Scientist: The target is dUTP diphosphatase, with this sequence: MYVYPAMNSPKLRFSKITDRATTPTKGSKLSAGYDLYSAQDLAIEPKGYSLVKTDIRVAVPHGHYGRVAARSGLAVRHGIDVGAGVIDEDYRGNVGVVLFNHDKHTFYVLQGDRIAQLICEKISYPELEEDPELDIEETERGSAGFGSTGVRQKK

The starting minibinder is: SKEELIKEIEQYAEHIKSIQRYLQRLLRKLAEDPDSEELKKEIKKEMKKLMKAIKKKEEVMEELKKAQ

Predicted structure:
């Protein structure tokens, strides 16, 4: 059975803080996130990092958070990593992207460069409950999270 | 005057865009020749010019805010 795309999806509202901002874009309708663009011109030294401003404010839709994620091309071609960022749905500050330069060459960022993507992910907001009776053995996995699956066993 | 400050801001904005376009060309050349010390030196020089121009534009923008 063919499933049509949702016609009234939640909206990711945004505004530009300065005229240096670039409107977020998608590569296709099915892209995971919106491309984020630098509002700044800067150099990131080898093995260094910088916070790069987008000069965009966003309103992540209710029941979601925004995840600032790497673009694969930057990682592969330039050795650039994105510091994991969580944008809470009530955050209205300037959206920033932390870029780590693991390469031996200086990485230059110019205004208008695509530097990351913003993915809106559904989450729940559970209440925290202490349970002193929580039994590790309640699941088959138990406490065997670290190393139990091995690096080579699943791909 | 306010009009003079606005003109100055526009002139800095055009200057900044010109430097950015030149840097884009240099960076494309650097991608083809990543170890070129001549390109690295020129890019560093142009980045310094760009940062200075941005700072000057921001200073004039602050003056305009105070004049309003």
């Amino acid at each position: 059975m063919y499933v049509y795309p949702a016609m009234n999806s939640p909206k990711l509202r945004f505004s530009k803080i300065t005229d240096r901002a670039t409107t977020p874009t998608k590569g296709s309708k099915l892209s995971a996130g919106y491309d984020l663009y630098s509002a700044q011109d800067l150099a990131i030294e080898p093995k260094g990092y910088s916070l790069v401003k987008t000069d965009i404010r966003v309103a992540v839709p209710h029941g979601h958070y925004g995840r600032v994620a790497a673009r694969s091309g930057l990682a592969v071609r330039h050795g650039i990593d994105v510091g994991a960022g969580v944008i809470d749905e009530d955050y209205r500050g300037n959206v920033g992207v932390v870029l780590f330069n693991h390469d031996k060459h200086t990485f230059y960022v110019l205004q208008g460069d695509r530097i990351a993507q913003l993915i809106c992910e559904k989450i729940s907001y559970p209440e925290l409950e202490e349970d002193p009776e929580l039994d590790i053995e309640e699941t088959e996995r138990g406490s065997a999270g670290f190393g139990s699956t091995g690096v080579r066993q699943k791909k | 005057s306010k009009e003079e400050l606005i003109k100055e801001i526009e002139q800095y904005a055009e200057h900044i865009k010109s430097i950015q376009r030149y840097l884009q060309r240099l960076l494309r050349k650097l991608a083809e020749d990543p170890d070129s010390e001549e390109l690295k030196k020129e890019i560093k020089k142009e980045m310094k010019k760009l940062m200075k121009a941005i700072k000057k534009k921001e200073e004039v923008m602050e003056e305009l805010k105070k004049a309003q």

Colleague: All the structures and outcomes here are computed predictions rather than measurements, and real binding may differ.

Scientist: What does L50R+M51D do in the first round?

Colleague: Predicted binding is greatly reduced. Leu50 and Met51, on the binder's second helix, both rest against the target's Asp41, and the variant has no reliable bound position. Both lose their hydrophobic character, and the new aspartate may also repel Asp41. The starting design stays as the parent sequence.

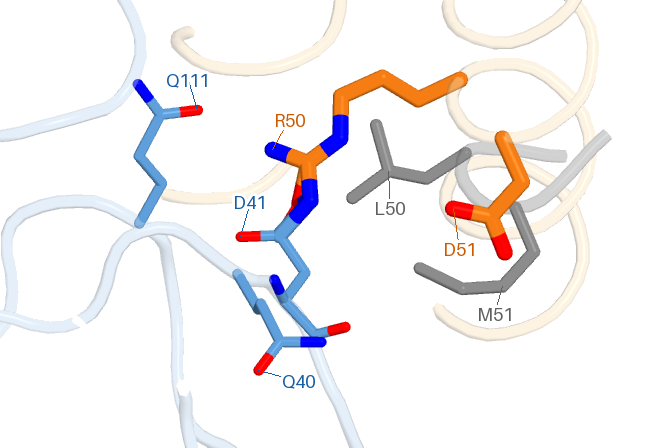
L50R+M51D beside target Gln40, Asp41 and Gln111, with old side chains in gray, new ones in orange and target residues in blue. The close-ups each come from a single predicted structure, whose polar contacts are dashed; the text counts only contacts that most of the models share.

Scientist: How about L27I+L50Y?

Colleague: Computed binding drops sharply. Leu27, on the binder's first helix, lies against target Tyr108 and Leu110, a hydrophobic patch on a strand and the adjoining loop. Isoleucine branches closer to the backbone, while tyrosine puts a large ring where Leu50 meets target Asp41. Either could spoil the fit, and the model cannot place this variant with confidence.

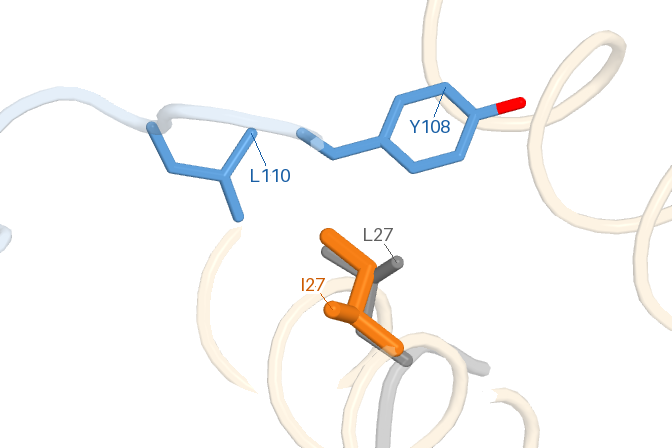
L27I with target Tyr108 and Leu110.

Scientist: What comes of L23Y+Q24F+K40Y?

Colleague: A large predicted loss. In the parent, binder Leu23 sits against target Leu110, Gln24 grazes the same residue, and binder Lys40 brushes target His105. No convincing complex forms with the three aromatic rings. Crowding around Leu110 is plausible, though the mutations can't be judged separately.

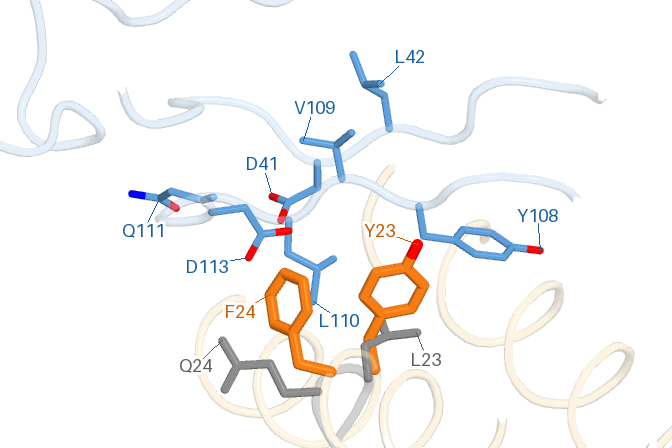
L23Y+Q24F near target Tyr108, Leu110, Gln111 and Asp113.

Scientist: And Q20N+D35H?

Colleague: Predicted affinity is lower, and the binder's placement becomes uncertain. Gln20, on its first helix, hydrogen-bonds to target Asp41 and Gln111. Asparagine keeps the amide but is one carbon shorter, so it may not reach both. Asp35, in the binder's loop, only skims target His105, but its replacement could contribute too.

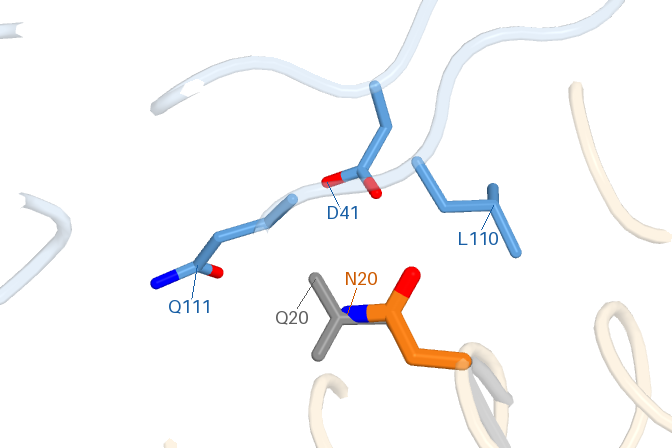
Q20N with target Asp41, Leu110 and Gln111.

Scientist: What happens with Q20N+K44A?

Colleague: The modelled interface deteriorates badly, leaving no dependable arrangement. The binder's amide at 20 is shortened again, and alanine removes the lysine at 44 that lightly touches target Tyr108. So faint a contact doesn't readily explain why this pair fares worse than the previous one.

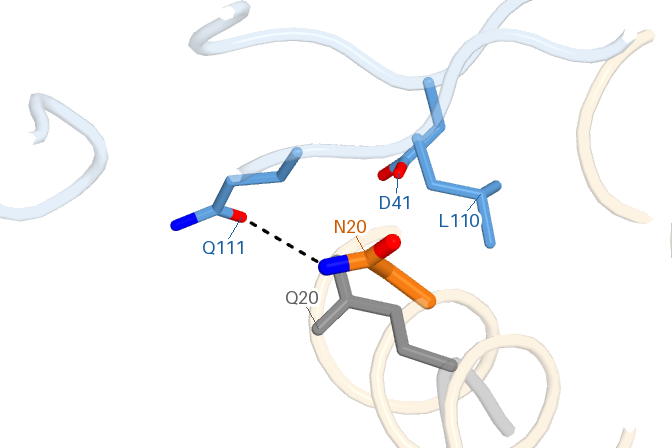
Q20N alongside target Asp41, Leu110 and Gln111.

Scientist: Next is Q20M+K40Y+I43V.

Colleague: Computed binding goes down steeply. Methionine has the length of binder Gln20 but lacks the amide that bonds to target Asp41 and Gln111. Valine trims a carbon from binder Ile43, which leans on target Tyr108, and tyrosine again replaces the lysine near target His105. With no trustworthy complex to inspect, lost hydrogen bonds and looser packing are only likely causes.

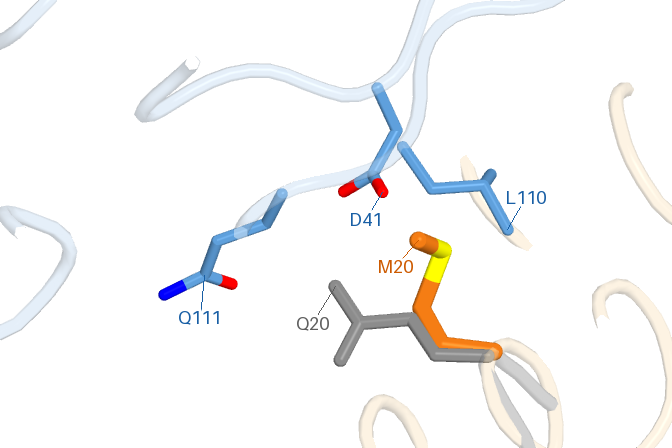
Q20M with target Asp41, Leu110 and Gln111.

Scientist: What about K40S+I43R?

Colleague: Predicted binding is much reduced, and the binder finds no clear seat. Serine is probably too short to keep Lys40's light touch on target His105. Arginine puts a long, charged side chain where Ile43 covers target Tyr108, a spot that may prefer compact hydrophobic packing.

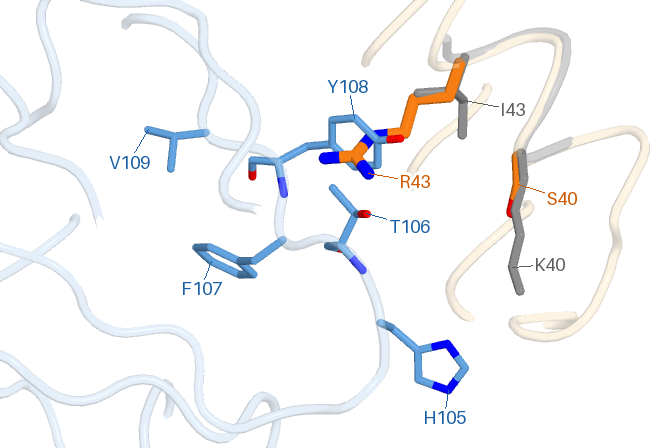
K40S+I43R near target His105, Thr106 and Tyr108.

Scientist: How does L27A+M51N fare?

Colleague: It brings a heavy predicted loss. Alanine removes most of the binder side chain that spans target Tyr108 and Leu110, and asparagine replaces the methionine against target Asp41 with something short and polar. Nonpolar surface disappears from both helices, which could be why no well-defined complex emerges.

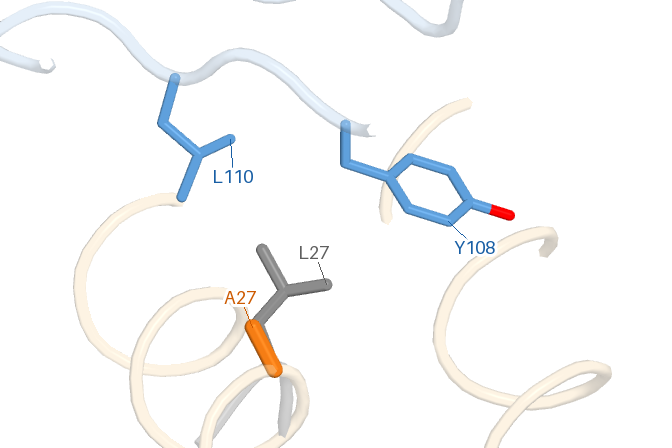
L27A with target Tyr108 and Leu110.

Scientist: And M47G+L50F?

Colleague: Predicted affinity is far lower, with the docking unresolved. Binder Met47 nestles against target Leu42 and Tyr108. Glycine has no side chain to fill that space and tends to destabilize helices. Phenylalanine is hydrophobic like Leu50, but may be too bulky beside target Asp41.

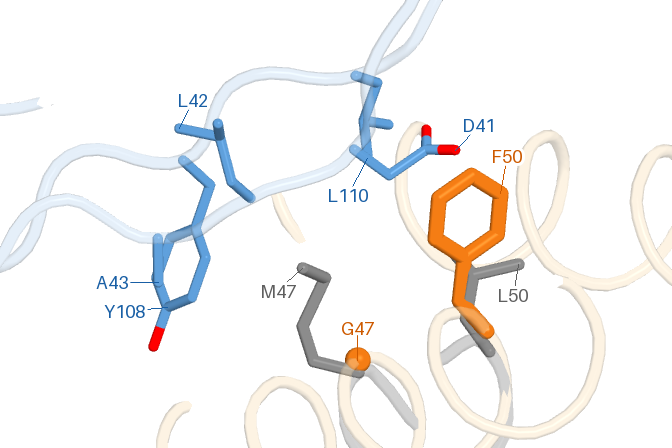
M47G+L50F near target Asp41, Leu42, Tyr108 and Leu110.

Scientist: What is the result of L27M+D35E+I54T?

Colleague: Computed binding goes down, and the bound position is in doubt. Methionine is more flexible than binder Leu27 and may fit target Tyr108 and Leu110 less snugly. Binder Asp35 and Ile54 make only glancing contacts, with target His105 and Asp41 respectively, and no one mutation can be singled out. The parent is still the starting sequence.

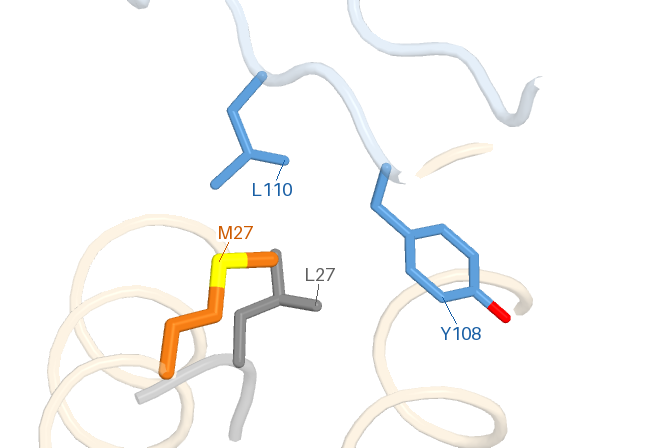
L27M with target Tyr108 and Leu110.

Scientist: What does A31E+M51L give?

Colleague: Predicted binding is improved. Ala31, on the binder's first helix, has no consistent contact with the target. Glutamate reaches a target helix, forming a salt bridge with Arg77 and lying against His78. Leu51 stays hydrophobic but touches target Asp41 more lightly than methionine does. The new charge pair is the likelier source of the gain, although it isn't tested alone. Both mutations enter the parent sequence.

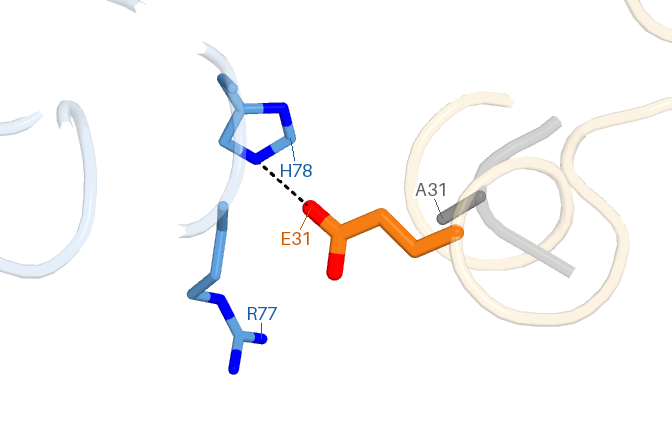
A31E with target Arg77 and His78.

Scientist: From that parent, what about L27F+E31H?

Colleague: The modelled interface deteriorates severely, and the binder can't be positioned reliably. Histidine lacks the negative charge that pairs binder Glu31 with target Arg77. Phenylalanine may also crowd target Tyr108 and Leu110, where smaller, differently branched and more flexible replacements for Leu27 have all appeared in losing variants.

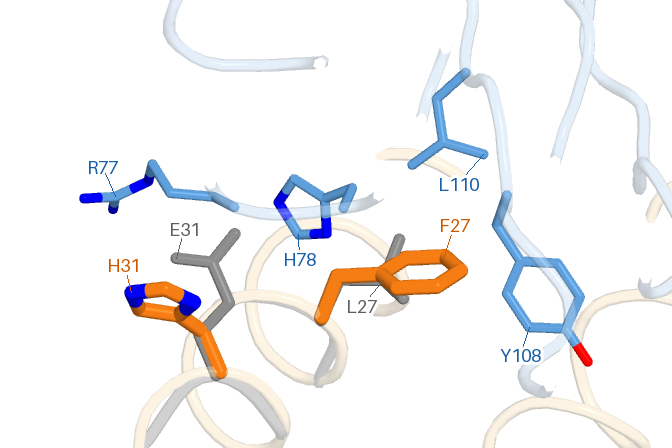
L27F+E31H with target Arg77, His78, Tyr108 and Leu110.

Scientist: How about L23I+Q24W?

Colleague: That is a large predicted loss. In this parent, binder Leu23 and Gln24 both press against target Leu110. Isoleucine reshapes one contact and tryptophan puts a broad, rigid ring at the other. No credible complex results, perhaps because the first helix can no longer lie close to that loop.

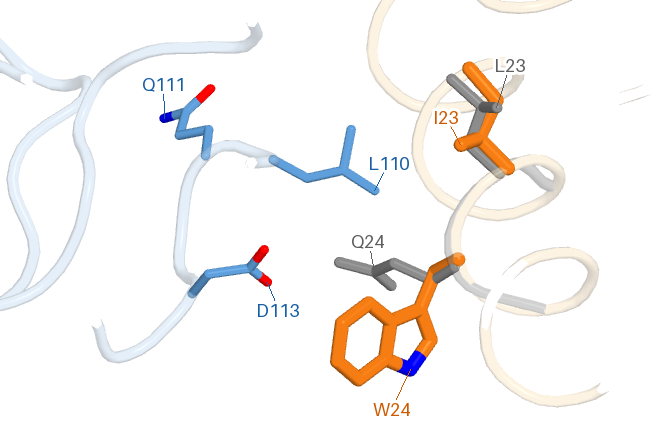
L23I+Q24W near target Leu110, Gln111 and Asp113.

Scientist: And Q24D+L51R?

Colleague: Computed binding falls a long way, with no settled binding mode. Aspartate shortens the binder side chain resting on target Leu110 and brings negative charge toward a loop that carries Asp113. Arginine at 51 might seem a good partner for target Asp41, which Leu51 just brushes, but any attraction fails to rescue this pair.

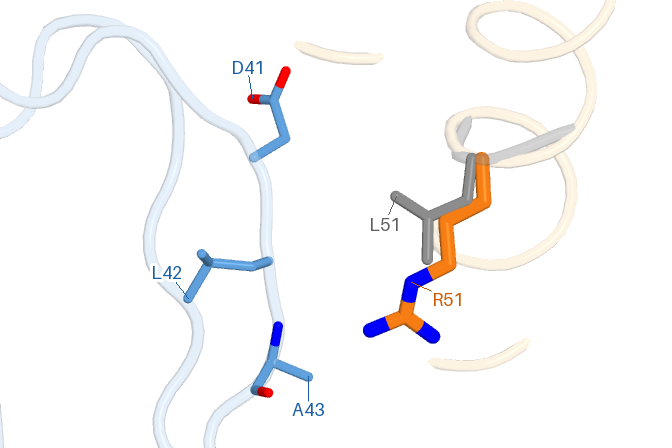
L51R with target Asp41, Leu42 and Ala43.

Scientist: What happens with K40R+E58D?

Colleague: Predicted affinity is much higher. Where binder Lys40 only grazes target His105, arginine lies firmly against it. It keeps the positive charge, and its flat guanidinium group can pack well against a ring. Neither glutamate nor aspartate at binder position 58 makes a lasting target contact, so arginine is the likelier contributor, though the contacts hardly explain so large a gain. Binder Glu31 also loses its packing against target His78. Both mutations are carried forward.

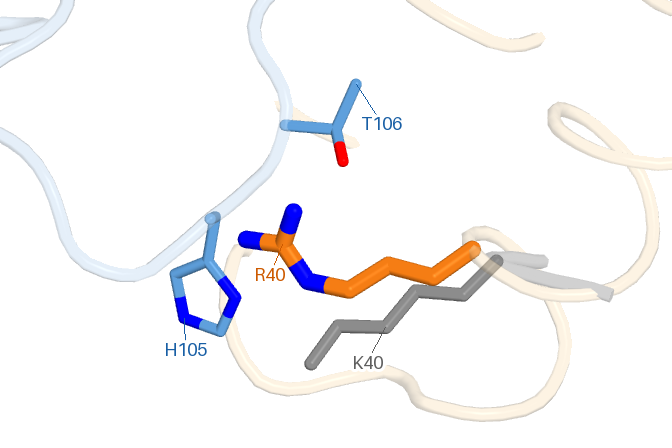
K40R with target His105 and Thr106.

Scientist: What follows from R40L+K44Q?

Colleague: Predicted binding is sharply reduced, and the complex becomes ill-defined. Leucine has neither the reach nor the flat, charged tip that binder Arg40 brings to target His105. Glutamine removes a second positive charge at binder position 44, at the edge of target Tyr108. Losing the His105 contact may matter more, but the two aren't separated.

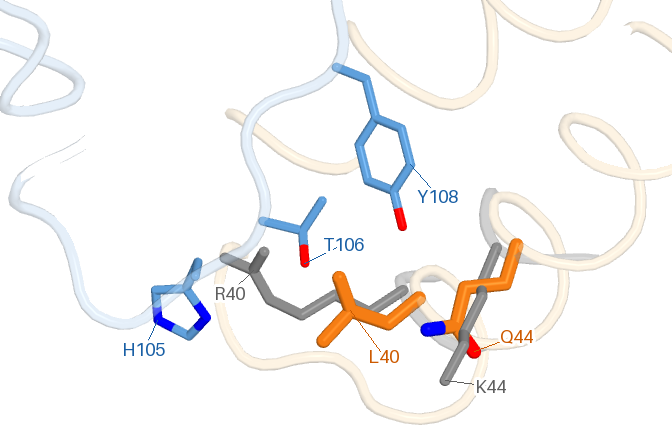
R40L+K44Q with target His105, Thr106 and Tyr108.

Scientist: And Q20N+L23Y?

Colleague: Computed binding goes down heavily. The binder's shorter amide again puts the hydrogen bonds to target Asp41 and Gln111 at risk, while tyrosine enlarges the side chain against target Leu110. The model finds no secure placement, as with each earlier variant carrying either mutation.

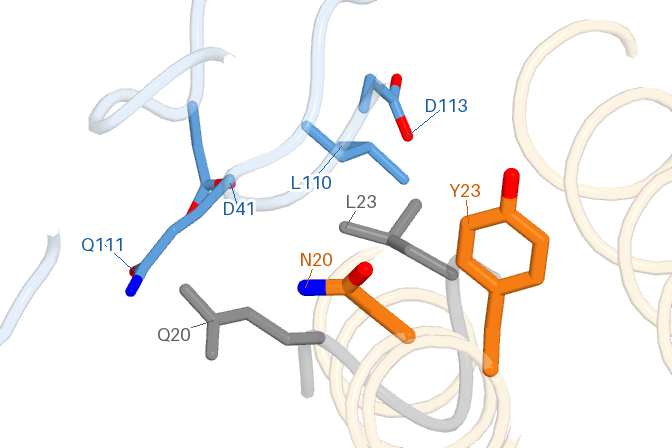
Q20N+L23Y near target Asp41, Leu110, Gln111 and Asp113.

Scientist: How does L23F+R40Y+L51R do?

Colleague: Predicted affinity is far lower, and where the binder sits is unclear. Phenylalanine may crowd target Leu110 even without tyrosine's hydroxyl. Tyrosine at binder position 40 offers target His105 a flat surface but lacks arginine's charge and flexibility. Arginine at 51 again replaces a hydrophobic residue near target Asp41. Any of these could contribute, and the parent is kept.

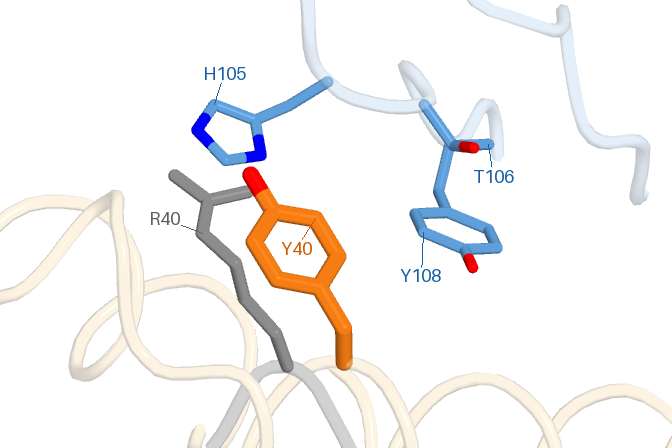
R40Y with target His105, Thr106 and Tyr108.

Scientist: What about Q20R+Q24R+M61R?

Colleague: The modelled interface improves. Binder Arg20 trades glutamine's hydrogen bonds for a salt bridge with target Asp41, and lies along target Leu110 and Gln111. Binder Gln24 only skims those last two residues in this parent, whereas Arg24 rests on Leu110, hydrogen-bonds to the backbone of Gln111 and forms a salt bridge with target Asp113. Arginine seems to suit both places because its long stem covers the leucine while its tip reaches an acid. Binder Leu51 also settles against Asp41.

At binder position 61, methionine has no stable target contact, and arginine comes near the target's own Arg20, a possible repulsion. All three mutations are kept, but the gain belongs to the set, and Arg61 may not help.

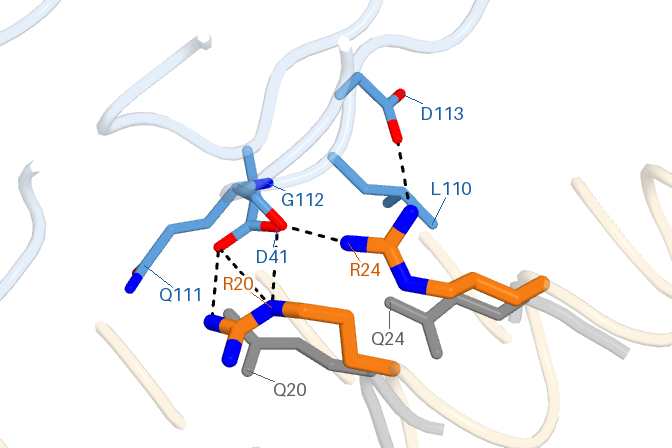
Q20R+Q24R with target Asp41, Leu110, Gln111 and Asp113.

Scientist: Which design is best overall?

Colleague: The one from that round, which carries Q20R+Q24R+A31E+K40R+M51L+E58D+M61R. Its predicted binding is greatly improved over the start, and its interface is modelled with confidence. Its sequence is: SKEELIKEIEQYAEHIKSIRRYLRRLLRKLEEDPDSEELRKEIKKEMKKLLKAIKKKDEVREELKKAQ

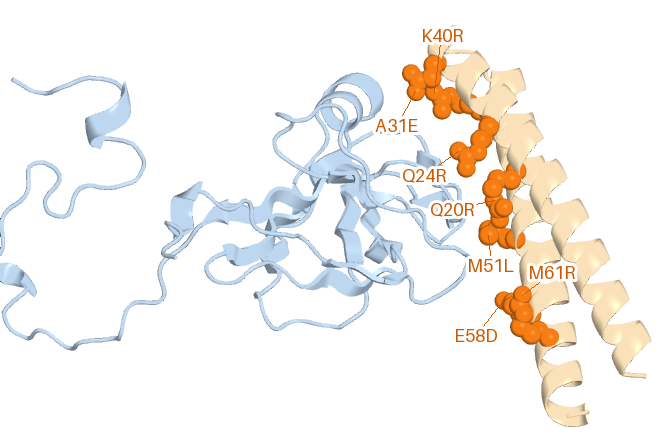
The final complex, with the target in pale blue, the binder in pale orange and side chains that differ from the start as orange spheres.

Scientist: So what does this target want from a binder?

Colleague: The predictions favor a closely fitted hydrophobic center with charged partners around it. In the binder, Leu23, Leu27, Ile43 and Met47 cover the target's Tyr108 and Leu110, with Met47 also reaching target Leu42 and Asp41. Binder Leu50, Leu51 and Ile54 lie against Asp41 too, so these positions appear to need aliphatic side chains even beside an acid.

Around that center, the predictions favor long side chains of complementary charge: arginines at binder positions 20 and 24 for target Asp41 and Asp113, and glutamate at 31 for target Arg77, which in the final design also hydrogen-bonds to target His78. Arginine at binder position 40 suits target His105.

They disfavor aromatic rings at binder positions 23, 24, 27, 40 and 50, shrinking or reshaping the central hydrophobic residues, asparagine or methionine at 20, and polar or charged replacements at 43, 50 and 51. Every round changes several residues at once, so these preferences are inferred from combinations and remain uncertain for any single mutation.